Nanobody edits against translation initiation factor 1A

The starting design was a 112-residue nanobody, modelled with all three CDR loops against translation initiation factor 1A from the TACK group of archaea. Structures and outcomes here were all computed, with a predicted interface rather than an experiment deciding each result.

Target, possibly one domain of the protein: MPKRKRIEEPESEDVPLPNDEEGTMLGVIQQFLGYDRARVLCADGKIRLCRIPGKYKKRMWMRVGDVVLVAPWEFQKDSRADILFRYKGSDLQKLEKEGYLDKLKKLLEVE

Starting design: EVQLVESGGGLVQAGGSLRLSCVASGITISRSILAWYRQPPGNERDWVATIVGDITEYADSVKGRFTVSRDNAKNTLYLQMNSLEPEDTATYYCWDEFSGIWGQGTLVTVSS

The predicted pose of the binder on its target:
Amino acid sequence: MPKRKRIEEPESEDVPLPNDEEGTMLGVIQQFLGYDRARVLCADGKIRLCRIPGKYKKRMWMRVGDVVLVAPWEFQKDSRADILFRYKGSDLQKLEKEGYLDKLKKLLEVE
Amino acid sequence: EVQLVESGGGLVQAGGSLRLSCVASGITISRSILAWYRQPPGNERDWVATIVGDITEYADSVKGRFTVSRDNAKNTLYLQMNSLEPEDTATYYCWDEFSGIWGQGTLVTVSS
């Protein structure tokens, strides 16, 4: 008898969070530069040229304005980073409710 | 609570122009990432345009014909649609990325 494990007990969907000890931070995609590069405005105010991982290289998975998690490179850490994760819908709402988006909002402010 | 209210849709002949408005409350659009989407009849929502800071991006099908802009004093997002084609017929929605909130939509019908 295969037991029907309780699918109604949802596993917490852990959204990766920025972590100073891991050197990761949030950013907003500003421009695509070819198929494997994007210019990202990062939460520390720096704009970095970021590698796009293979699972996101199709245009349909990423857009200008997407919020991403980035890991600056050990070398050229002020100008280069890897994109680790793209946040969607409810992921962003969790970030917003916990205040993680506050720095990006200030950086985006115009006028 | 975040609320987005679109207006400005209507019936227009091919080649015509319309300007859509999206009035926001509960957010400050000068600090937001905002987009327009459209849903043609019987189809899924398609991305149209995004504005983030001073940067704008457009779907290939509308580039050169549509312009997104905002008026921060009125907390309002705009979509100027020129050279309209029957394929532009859709319900147009504004969307705020940080809140995930959609407006109610405004219908645009382009007759041939």

Residues are numbered sequentially along each chain, not by an antibody scheme. CDR1 lay along the target's C-terminal end and reached its V28 and G65. CDR2 met the target's Q30, V64 and G65, and CDR3 sat against its helical residues from L92 to L108. In the framework, W47 rested on target R63 and N72 hydrogen-bonded to the backbone of target V110. Every edit below was made in the binder.

The first candidate carried E97G in CDR3, where the glutamate lay against target L92 and near the like-charged D66. It ranked worse than the start. The binder could not be placed reliably on the target. Glycine removed the like charge, but losing the side chain and loosening the loop may have cost more.

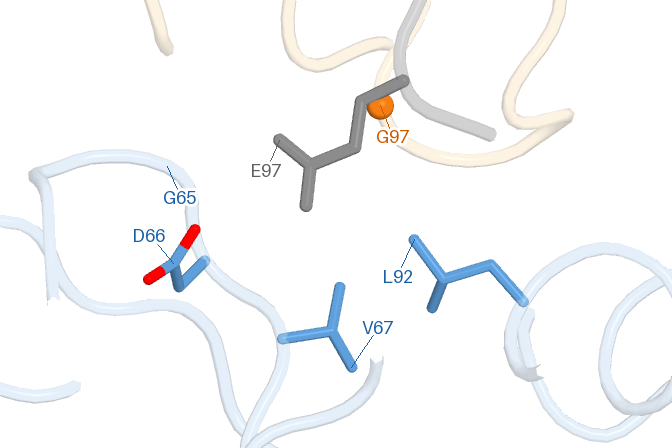
E97G near target D66 and L92, with the old side chain gray, the new one orange and target residues blue. In every panel, a dashed line is a polar contact in that particular model; the text follows the consensus of the predictions, so the two can differ.

Next came R31I in CDR1. The arginine had rested on target K105 and E109, forming a salt bridge with the latter. The predicted effect was strongly negative, and the binding position became uncertain. A short, branched hydrocarbon cannot pair with a carboxylate and probably suited this charged patch poorly.

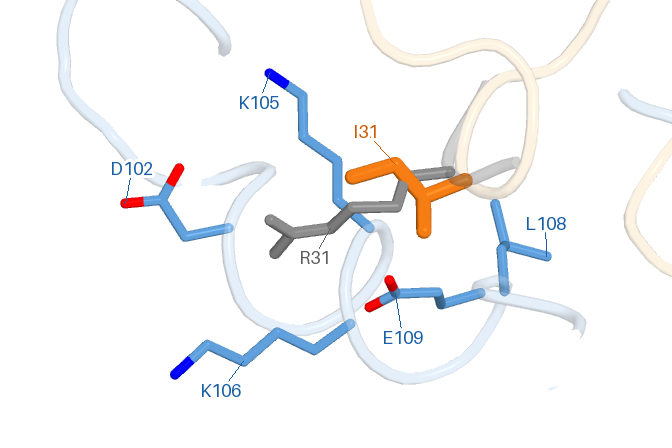
R31I, overlaid on the earlier pose, with target K105 and E109.

F98V changed the CDR3 phenylalanine that lay against target L101, K105 and L108. The modelled interaction got much weaker, with no dependable placement. Valine is also hydrophobic, but was likely too small to span the two leucines and the lysine's hydrocarbon stem.

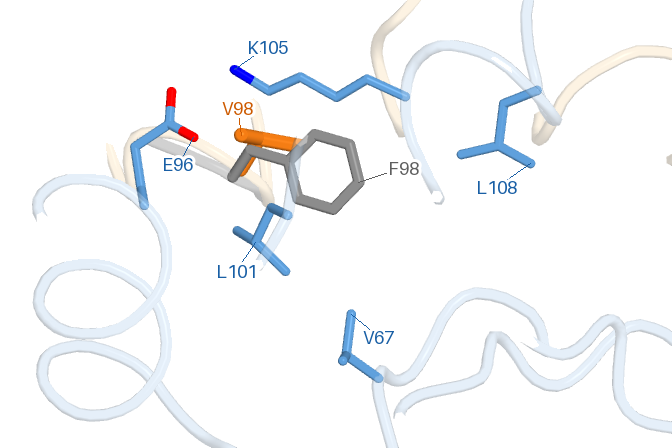
F98V, overlaid on the earlier pose, with target L101, K105 and L108.

Another candidate combined S30F in CDR1 with G100T in CDR3. The serine had a backbone-to-backbone hydrogen bond with target V110, and the glycine only grazed target Q93. The pair ranked far worse and left the arrangement unresolved. The ring may have crowded the target's tail, or threonine may have restricted the loop, but the effects could not be separated.

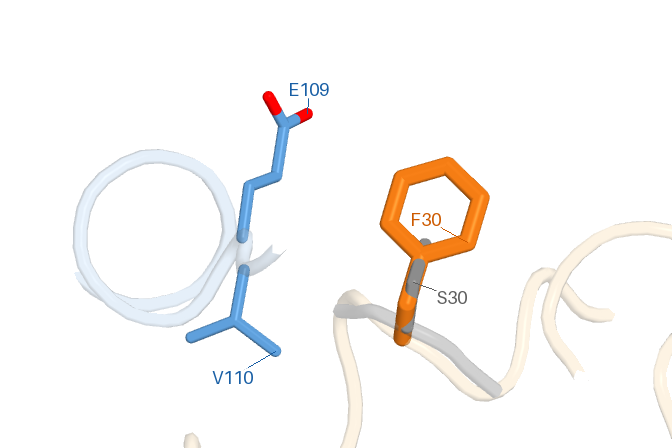
S30F beside target E109 and V110.

In CDR2, I55M replaced an isoleucine resting on target Q30. This candidate was expected to be a much weaker binder. No trustworthy complex emerged, so contacts could not explain the size of the drop. Possibly the flexible, unbranched methionine supported the loop less well.

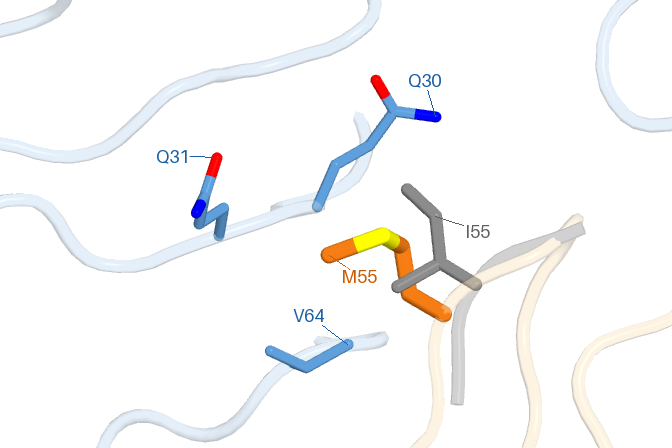
I55M near target Q30, Q31 and V64.

S30R and F98A were then made together, at the serine bonded to the backbone of target V110 and the ring lying on target L101, K105 and L108. The predicted effect was large and negative, and the binder had no settled position. Given the valine result, losing the ring was a plausible cause, though the arginine's share was unknown.

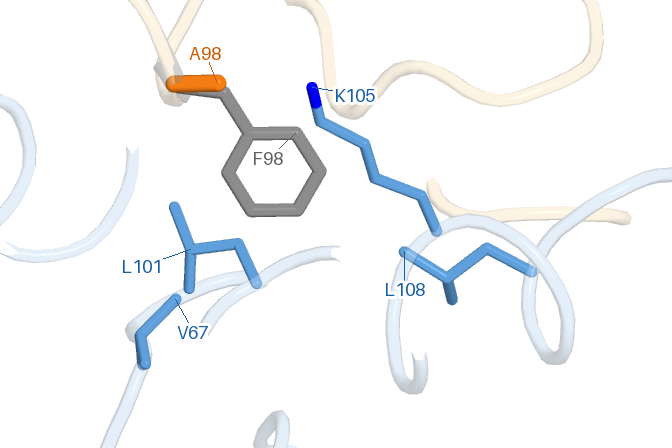
F98A, overlaid on the earlier pose, with target V67, L101, K105 and L108.

R31S put a small polar residue in place of the arginine that touched target K105 and paired with E109. It ranked worse, again without a reliable placement. The drop was smaller than with isoleucine, perhaps because serine tolerates charged surroundings better, but neither offered arginine's reach or charge.

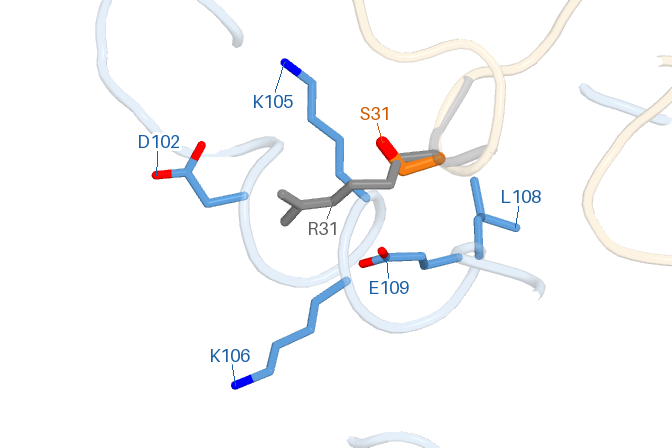
R31S near target K105 and E109.

The next candidate paired S30N with I55V, changing the serine bonded to target V110 and the isoleucine against target Q30. The modelled interaction got stronger, and this became the best design so far, with both edits carried forward. N30 made a backbone-to-backbone hydrogen bond with target E109 and also bonded to the backbone of V110, while V55 stayed on Q30. A firmer hold on the tail was a likely reason, though this comparison alone could not divide the credit.

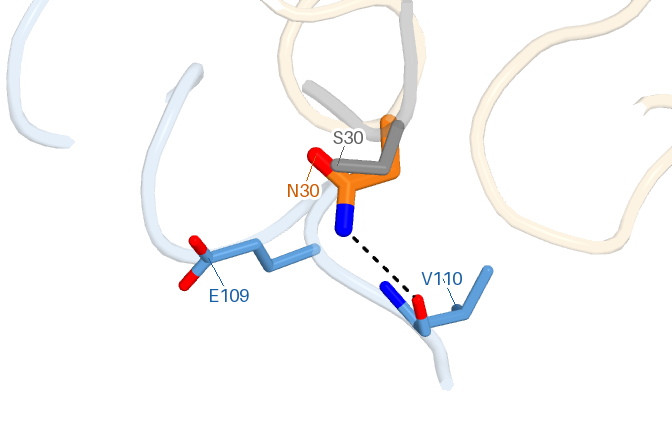
S30N with target E109 and V110.

N30S then restored the serine while keeping V55, removing the asparagine bonded to target E109 and V110. It ranked below the best design so far. Only the backbone bond to V110 remained. This isolated a benefit from asparagine, whose amide can both donate and accept hydrogen bonds and may have helped align the two backbones. N30 stayed.

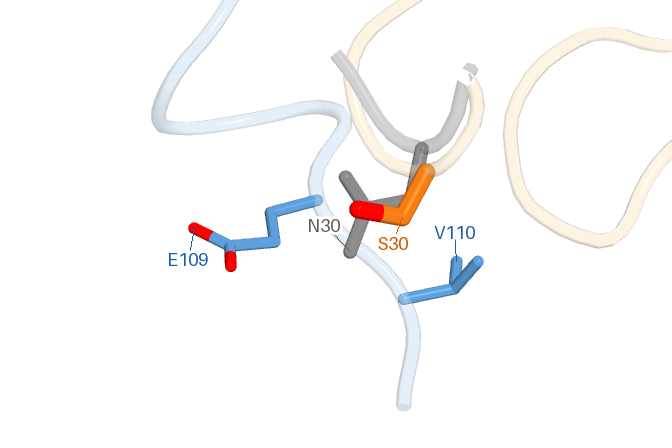
N30S with target E109 and V110.

F98W enlarged the ring, which in the best design so far touched target L92, L101, K105 and L108, with a backbone hydrogen bond to Q93. The candidate was expected to be a far weaker binder. Tryptophan kept most of these contacts but traded L92 for V67, and binder N30 lost its backbone bond to target E109. The larger ring may have shifted the binder enough to disturb CDR1.

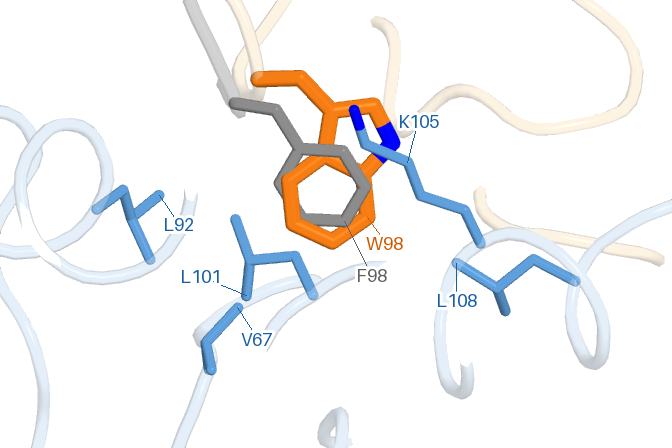
F98W among target V67, L92, L101, K105 and L108.

E57D shortened the CDR2 glutamate that lay against target V64. The predicted effect was positive, and D57 joined N30 and V55 in the best design so far. Aspartate touched the same valine, so the contacts did not explain the gain. A shorter side chain of the same charge may simply have fitted more easily.

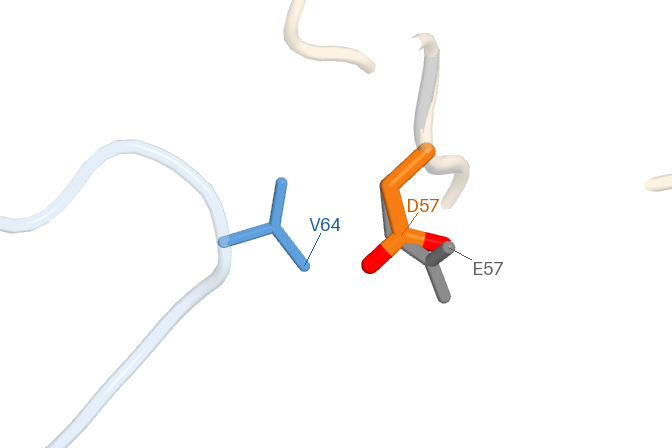
E57D beside target V64.

F98D exchanged the ring on target L101, K105 and L108 for a carboxylate. It ranked far worse, and no convincing complex was predicted. Although a lysine was nearby, aspartate probably left the leucines uncovered and brought a charge onto a largely hydrophobic surface.

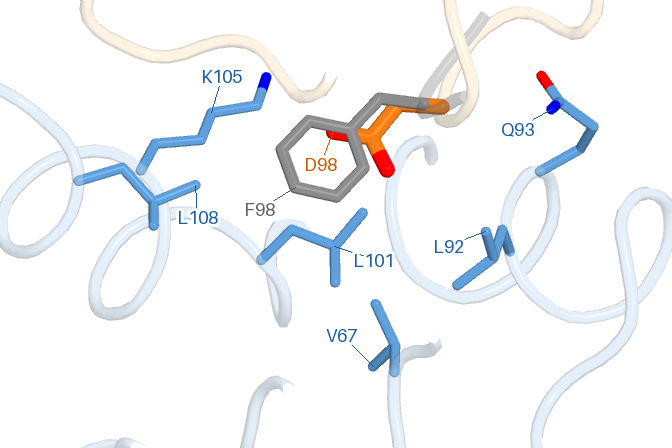
F98D, overlaid on the earlier pose, with target L101, K105 and L108.

N30S was next combined with G53R in CDR2. The asparagine had bonded to target E109 and V110, and the glycine had brushed target L108 and V110. The ranking was about unchanged, and neither edit was kept. S30 hydrogen-bonded to E109, and R53 lay against target L41, L108 and V110. Elsewhere, binder V52 lost its contact with L108, while N72 and S99 lost their hydrogen bonds to target V110 and Q93. The gains and losses may have cancelled.

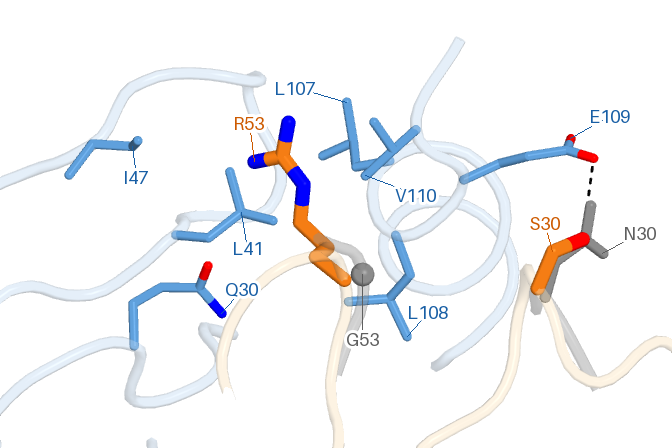
G53R and N30S with target L41, L108, E109 and V110.

S99G removed the side chain of a CDR3 serine whose backbone hydrogen-bonded to target Q93. The modelled interaction got weaker. Glycine made no consistent contact with the target. It has the same backbone groups, so added flexibility probably made the bond harder to hold.

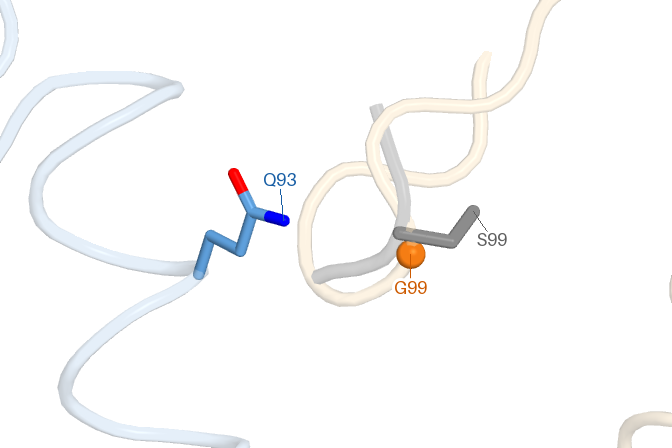
S99G near target Q93.

Another candidate carried I33Y and F98L. The CDR1 isoleucine had been nestled against target V28, G65 and L108, and the phenylalanine against L101, K105 and L108. A much weaker binder was expected, and its position was uncertain. Tyrosine may have been too bulky, or leucine a poor substitute for a flat ring. Neither was tested alone.

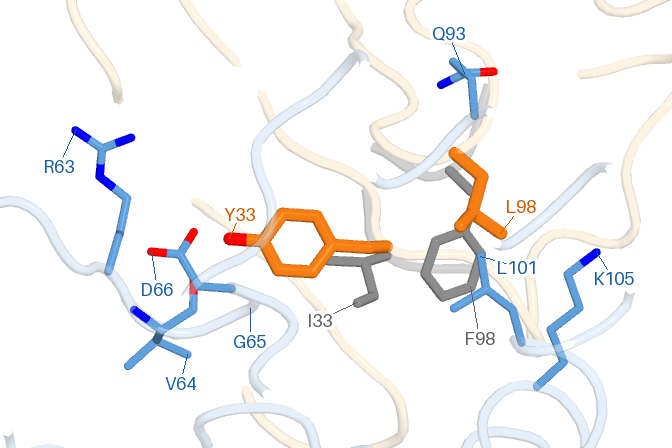
I33Y and F98L, overlaid on the earlier pose, with target G65, L101 and K105.

E97K reversed the charge of the glutamate that touched target L92 and sat near D66. It ranked better and was carried forward into the best design so far. Lysine kept the L92 contact, added one with target G65 and formed a salt bridge with D66. Unlike glycine, it appeared to turn repulsion into attraction while preserving a long side chain for packing.

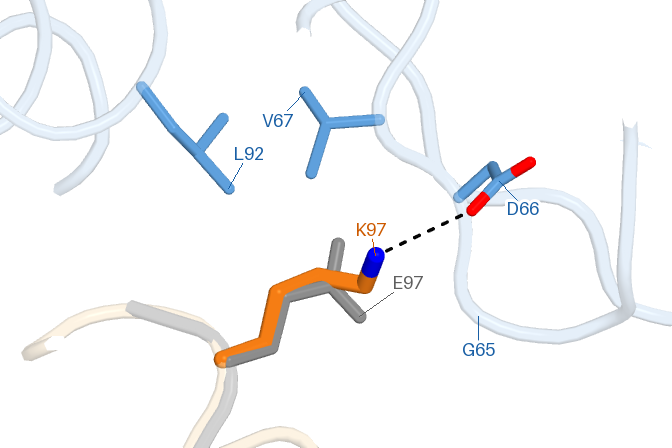
E97K with target G65, D66 and L92.

V55E introduced an acid in place of the valine resting on target Q30. The predicted effect was negative, and valine was retained. Glutamate still touched Q30 and even formed a salt bridge with target R39, so the contacts did not account for the loss. Like methionine, it lacks the branch next to the backbone that valine and isoleucine share, which may matter for this loop's shape.

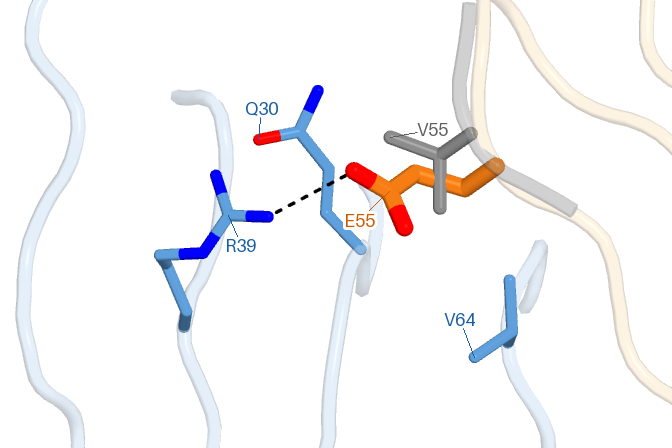
V55E with target Q30, R39 and V64.

The best design overall carried S30N, I55V, E57D and E97K. It ranked far better than the start, and its interface was predicted with confidence.

Final design: EVQLVESGGGLVQAGGSLRLSCVASGITINRSILAWYRQPPGNERDWVATIVGDVTDYADSVKGRFTVSRDNAKNTLYLQMNSLEPEDTATYYCWDKFSGIWGQGTLVTVSS

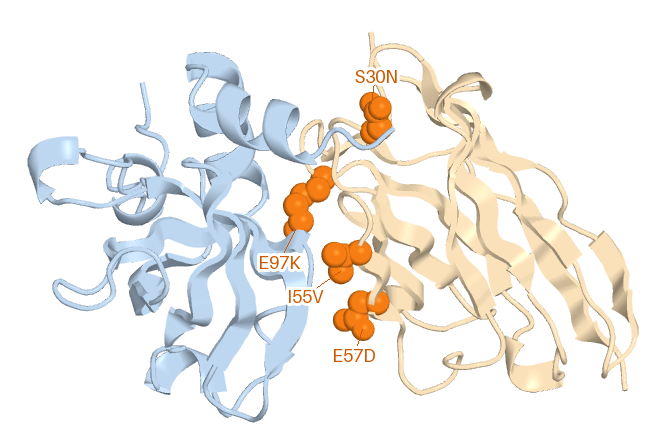
The final complex, with the target pale blue, the binder pale orange and the side chains that differ from the start as orange spheres.

For this target, the predictions favored a hydrophobic centre flanked by complementary charges. Binder F98 covered target L101, K105 and L108, and smaller, larger and acidic replacements all ranked far worse. I33 and V52 also met L108, though neither was edited alone. On either side, long positive side chains were favored: R31 against target E109, and K97 against target D66 and L92.

The predictions also favored asparagine at binder position 30, bonding to the backbone of the target's tail, and aspartate over glutamate at 57, beside target V64. Position 55, on target Q30, did best with a compact, branched hydrophobic residue, and serine at 99 was preferred to glycine for holding target Q93. They argued against removing the charge at 31, putting glycine at 97 or 99, using a long unbranched side chain at 55, or assuming that an added salt bridge or a bigger ring would strengthen the modelled interaction.